# Mutating a nanobody against a Spirochaetia BRCT domain-containing protein

The target, a BRCT domain-containing protein from Spirochaetia: MESGEEYEPLFAGEVWSVTGSFETFNPRSLALKEIEKRGGRTTGTISGKTTHLLAGRGAGSKLQQAQSLGVIIVDEEQFLKLLEGE

The starting nanobody, numbered sequentially rather than by an antibody scheme: QVQLQESGGGLVQPGGSLRLSCSASGSSSSSYRNGWYRQALGKQRELVANIYSNGITLYIDSVKGRFTISRDNAKNMVYLQMNSLKPEDTAVYFCNAYRRRSPGSYSYDEYWGQGTQVTVSS

Predicted starting complex, target first:
Amino acid sequence: MESGEEYEPLFAGEVWSVTGSFETFNPRSLALKEIEKRGGRTTGTISGKTTHLLAGRGAGSKLQQAQSLGVIIVDEEQFLKLLEGE
Amino acid sequence: QVQLQESGGGLVQPGGSLRLSCSASGSSSSSYRNGWYRQALGKQRELVANIYSNGITLYIDSVKGRFTISRDNAKNMVYLQMNSLKPEDTAVYFCNAYRRRSPGSYSYDEYWGQGTQVTVSS
């Protein structure tokens, strides 16, 4: 499989959810785009298939669900560093 | 082709430590990302830790402070140092790698090892 896109598939095989409010990614759909550009799948729910949660301010019940299911929790600062290292 | 092989699993008492290794053969190119997954009997495989090409590491909350993923690109090795082991860490541990399919391509190939058993029991 070959991609013509500029972005390396950094998140290939990962399933990310995004919740809460962010400083840079406002609206948070901008973060969904960054994940998808790099080969990640996105979901609106936390389930056994979810691998990562990008959690902003006020993350609420999705954060608690992710913690109980062993989902990797990433804050905005960490996410920006991941994107930066391309 | 790249082949991955895990080693370092075994039986250990609660509170003990193990270091898992994952060797890669067949290519000298670095991975976009390496990871460790685990699968307990009767459960789905879950991601435990990632290390990305820029050195950023991420962990599930239940292993933070106890497990450390690291990589030695010169030796084509990825490690998982597991300290303060608990019975709930009992599982088969798998390493994986995502690598560029060809020079100049943004496509990737995914590689998995065969797994190594870790059993934490009193």

All structures and binding effects here are computed predictions, not laboratory measurements.

## 1. What does Y32F/Y106L do?

Predicted binding improves, making this variant the template, the design that further mutations build on. In the binder's CDR1, F32 keeps tyrosine's contacts with target E8 and P9 and adds L10 and A12, a greasy stretch that may favor a ring without a hydroxyl. In CDR3, L106 trades contacts with target E6, Y7 and E8, including a backbone hydrogen bond, for P9 and G39. Binder N54 and R100 also gain hydrogen bonds to the target backbone. Either mutation could be responsible.

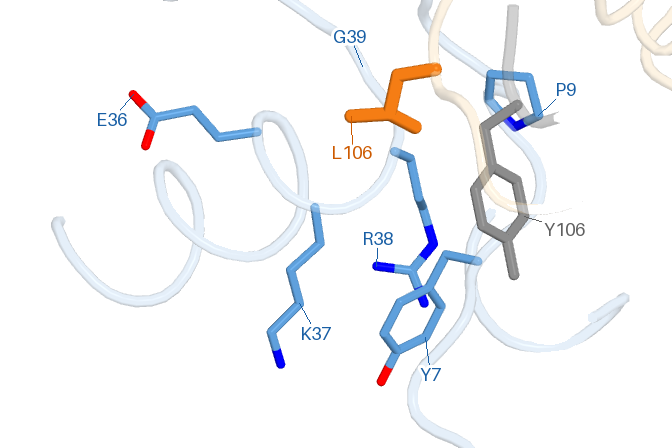
Y106L overlaid near target Y7, P9 and G39, with the old side chain gray, the new one orange and target residues blue. These views use one predicted model apiece and draw its polar contacts as dashes; some don't hold up in repeat predictions, and the text doesn't count them.

## 2. How does R33L/Y52G fare?

Predicted binding is far weaker, with no reliable pose. Binder R33 in CDR1 forms a salt bridge with target E14 and hydrogen bonds to the L10 and A12 backbone. Y52 in CDR2 rests against target L10, F11 and L82 while hydrogen bonding to E14 and H52. Neither replacement can reproduce that chemistry.

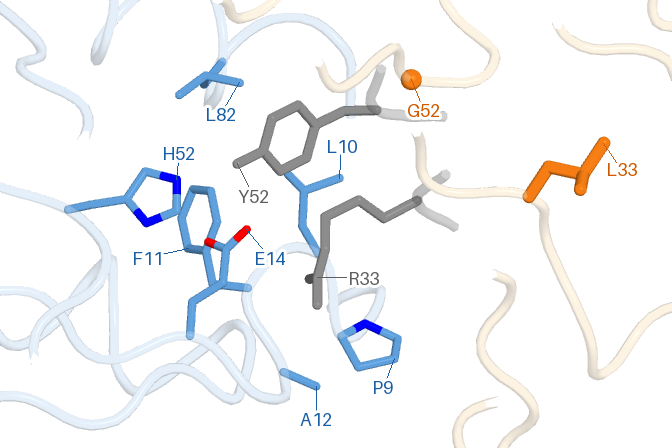
R33L/Y52G overlaid on the template's pose near target L10, A12, E14 and H52.

## 3. What about Y52N/L106F?

The variant badly underperforms in silico and finds no convincing placement. Asparagine can hydrogen bond, but probably lacks tyrosine's reach and broad hydrophobic face. The bulkier F106 may also fit poorly beside target P9 and G39.

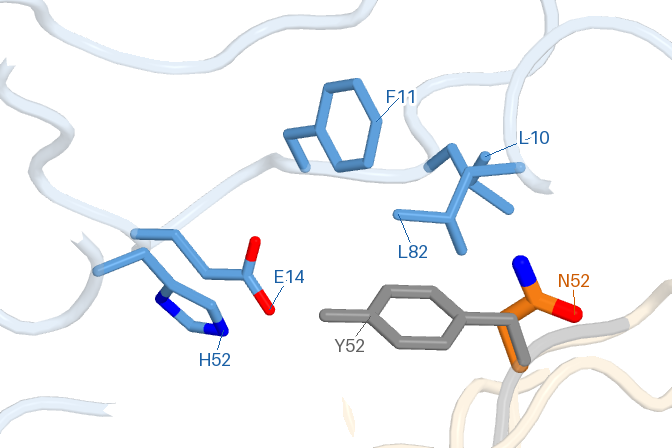
Y52N overlaid on the template's pose near target L10, F11, E14 and H52.

## 4. Where does F32Y/I56L lead?

Predicted affinity falls. Y32 gains a hydrogen bond to the target's P9 backbone but loses A12, while L56 in CDR2 touches target K81 and L82 as isoleucine did. Binder N54 and R100 give up their recently gained hydrogen bonds, though R100 recovers a salt bridge with target E8. New polar contacts do not guarantee a net gain.

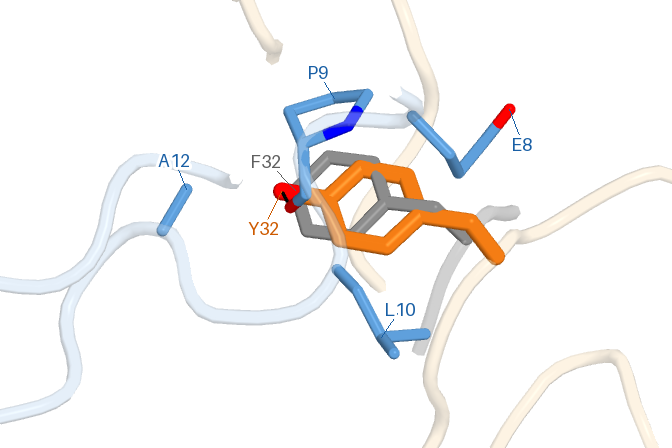
F32Y beside target E8, P9, L10 and A12.

## 5. What happens with Y52T/Y108F?

Predicted binding is sharply reduced, and the pose is uncertain. Threonine keeps a hydroxyl at binder position 52, but likely holds it too far from target E14 and H52. F108 in CDR3 retains the ring that lay against target A12 and G13, so it seems the milder change.

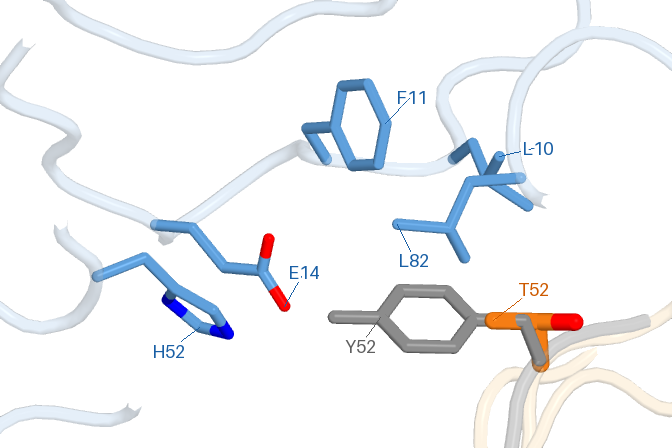
Y52T overlaid on the template's pose near target F11, E14 and H52.

## 6. How does Y52S/L58A compare?

Predicted affinity drops steeply, leaving no trustworthy pose. Both CDR2 side chains shrink: serine removes the ring at 52, and alanine removes most of the leucine that covered target I72 and V74. Two hydrophobic patches are probably left unfilled.

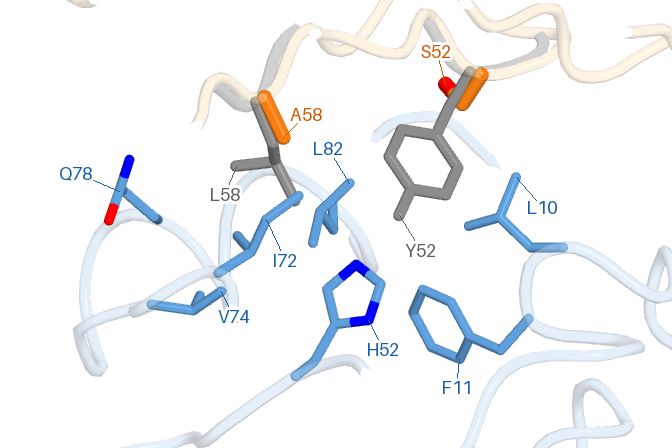
Y52S/L58A overlaid on the template's pose near target F11, I72, V74 and L82.

## 7. And Y52S/Y108F?

Predicted binding is again much weaker, without a dependable pose, even with binder L58 intact. Losing Y52 is the common thread, although Y108F is never tested apart from it.

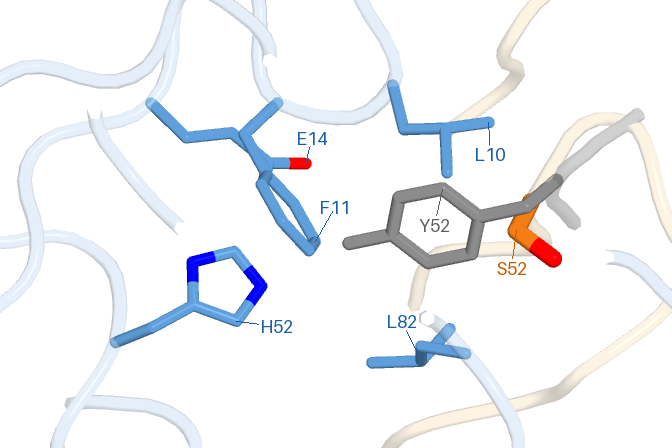
Y52S near target L10, F11, E14, H52 and L82.

## 8. What comes of R33L/Y98W?

This pair underperforms the template by a wide margin in silico. The pose shifts, L33 makes no lasting target contact, and binder F32 slips off target L10 and A12. In CDR3, W98 presses against target A12 and G13, where tyrosine only grazed A12, but that apparently cannot replace arginine's polar network.

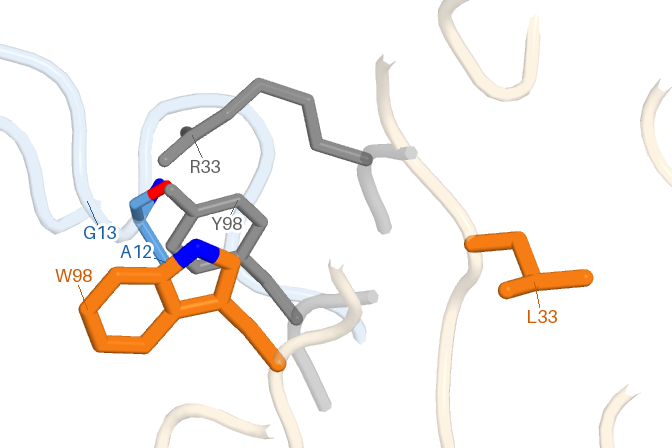
R33L/Y98W overlaid near target A12 and G13.

## 9. What is the effect of S31I/I56V?

Predicted affinity rises, and this variant becomes the template. Binder position 31 in CDR1 makes no stable target contact before or after. V56 still meets target K81 and L82, and binder R100 loses its hydrogen bond to the Y7 backbone. The smaller valine may fit more comfortably, but the contacts do not explain the gain.

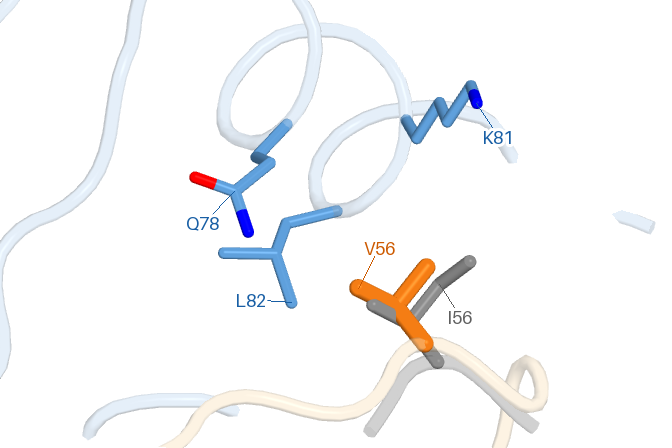
I56V beside target Q78, K81 and L82.

## 10. How does F32W/L58E perform?

Predicted binding weakens drastically, and no pose is credible. E58 brings a charge to where leucine covered target I72, V74 and Q78, a largely hydrophobic surface. W32 may also be too large for phenylalanine's spot against target P9, L10 and A12.

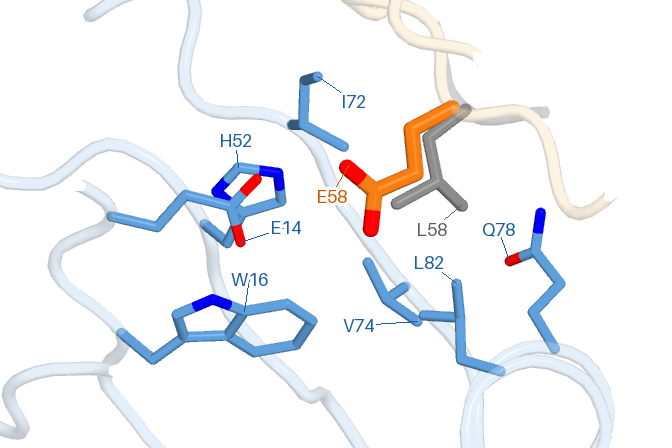
L58E overlaid on the template's pose near target I72, V74 and Q78.

## 11. What does Y52V/V56D change?

Predicted affinity falls a long way, with no well-defined pose. V52 is hydrophobic but cannot hydrogen bond to target E14 or H52. D56 could in principle pair with target K81, yet it also puts a charge beside greasy L82.

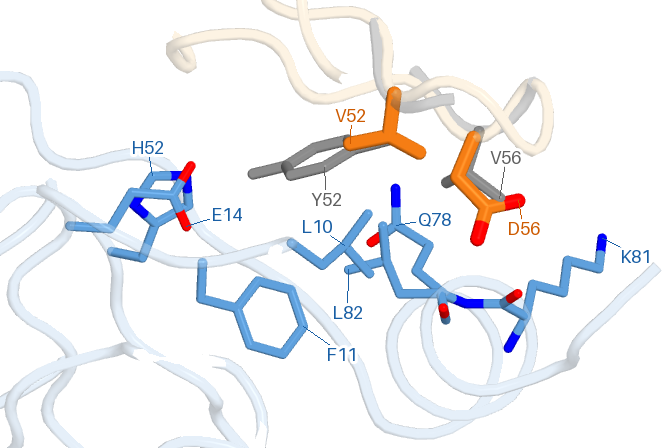
Y52V/V56D overlaid on the template's pose near target E14, H52, K81 and L82.

## 12. Does N50D/Y59I matter?

Predicted binding is essentially unchanged, so the template stays. In CDR2, D50 keeps asparagine's hydrogen bond to target H52, and its negative charge near target E14 brings no evident net penalty. Binder position 59 only brushes target I72 with either side chain.

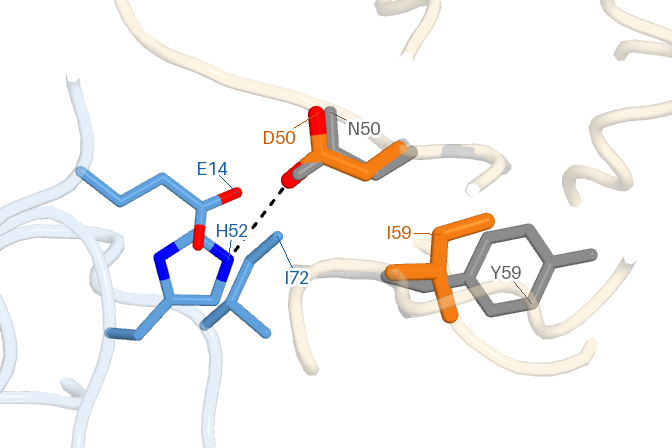
N50D/Y59I near target E14, H52 and I72.

## 13. Where does I31L/R33L land?

It heavily underperforms in silico. L33 loses arginine's salt bridge and hydrogen bonds, and neighboring F32 lets go of target P9, L10 and A12. Because binder position 31 stays off the target, R33L is the likely cause, suggesting that arginine helps seat CDR1.

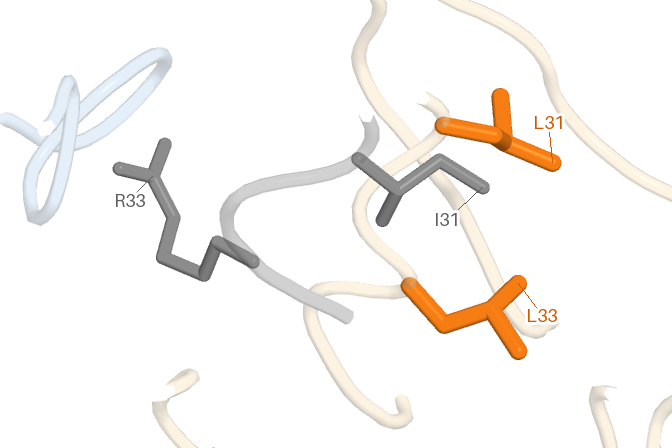
An overlay of I31L/R33L, with no target residue close enough to draw.

## 14. What follows from L58F/R100M?

Predicted binding is greatly reduced. F58 keeps target I72, V74 and Q78 and adds L82, while M100 in CDR3 touches target P9 as arginine did. These contacts leave the drop unexplained, though a crowded ring or the loss of positive charge near the target's acidic N-terminus could contribute.

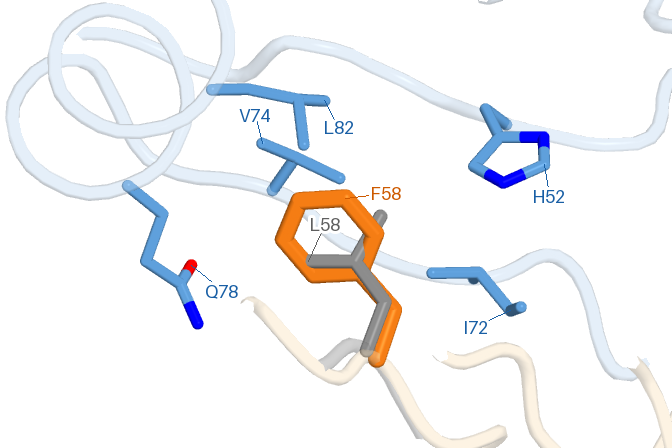
L58F among target I72, V74, Q78 and L82.

## 15. What does I31S/S105G bring?

Predicted affinity holds about level, and the template is retained. Binder position 31 remains out of contact, and 105 in CDR3 merely skims target P9 either way. That hints, without proving it, that I56V mattered more than S31I in variant 9.

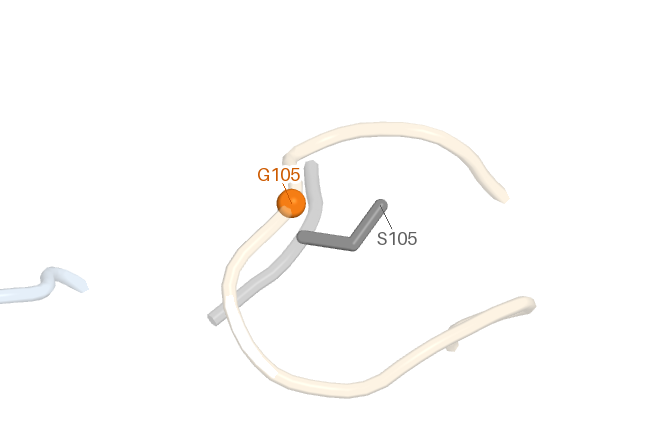
S105G, with no target residue close enough to draw.

## 16. How does V56L/Y108K turn out?

Predicted binding is much weaker. L56 still touches target K81 and L82, while K108 keeps A12 but loses G13. A flexible, charged chain probably covers this loop less well than a flat ring. Leucine at 56 also appeared in variant 4, so either mutation may contribute.

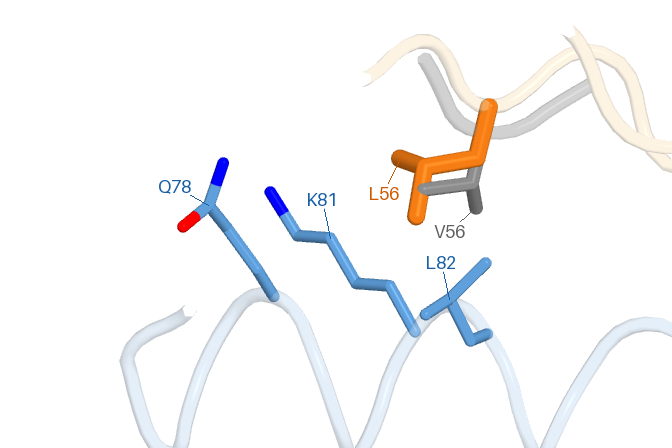
V56L beside target Q78, K81 and L82.

## What does this target want from a binder?

The best design is variant 9, which carries S31I/Y32F/I56V/Y106L and far outperforms the starting nanobody in silico, with a confidently modelled interface.

Its sequence: QVQLQESGGGLVQPGGSLRLSCSASGSSSSIFRNGWYRQALGKQRELVANIYSNGVTLYIDSVKGRFTISRDNAKNMVYLQMNSLKPEDTAVYFCNAYRRRSPGSLSYDEYWGQGTQVTVSS

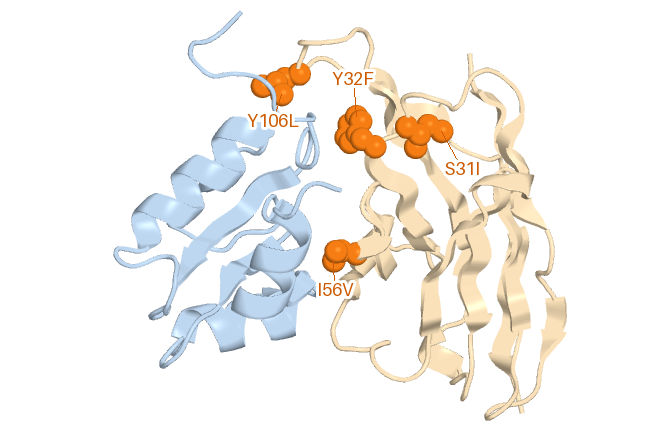
The final complex, with the target pale blue, the binder pale orange and side chains that differ from the start as orange spheres.

The predictions favor two binder anchors around target E14. R33 supplies a positive charge and hydrogen bonds to the L10 and A12 backbone. Y52 supplies a ring against L10, F11 and L82, plus a hydroxyl for E14 and H52. Every variant replacing either has far weaker predicted binding, though each carries a second mutation.

Around them, the predictions favor modestly sized hydrophobic side chains: F32 and L106 near target P9, V56 against K81 and L82, and L58 over I72 and V74, with the ring of Y108 covering A12 and G13. Binder N50, N54 and framework D61 add hydrogen bonds to target H52, the K81 and L82 backbone, and Q67, respectively. Binder positions 31, 59 and 105 look tolerant.

The changes to avoid, on these predictions, are replacing R33 or Y52 and, more tentatively, resizing L58, putting leucine at 56, or adding charge at 56, 58 or 108.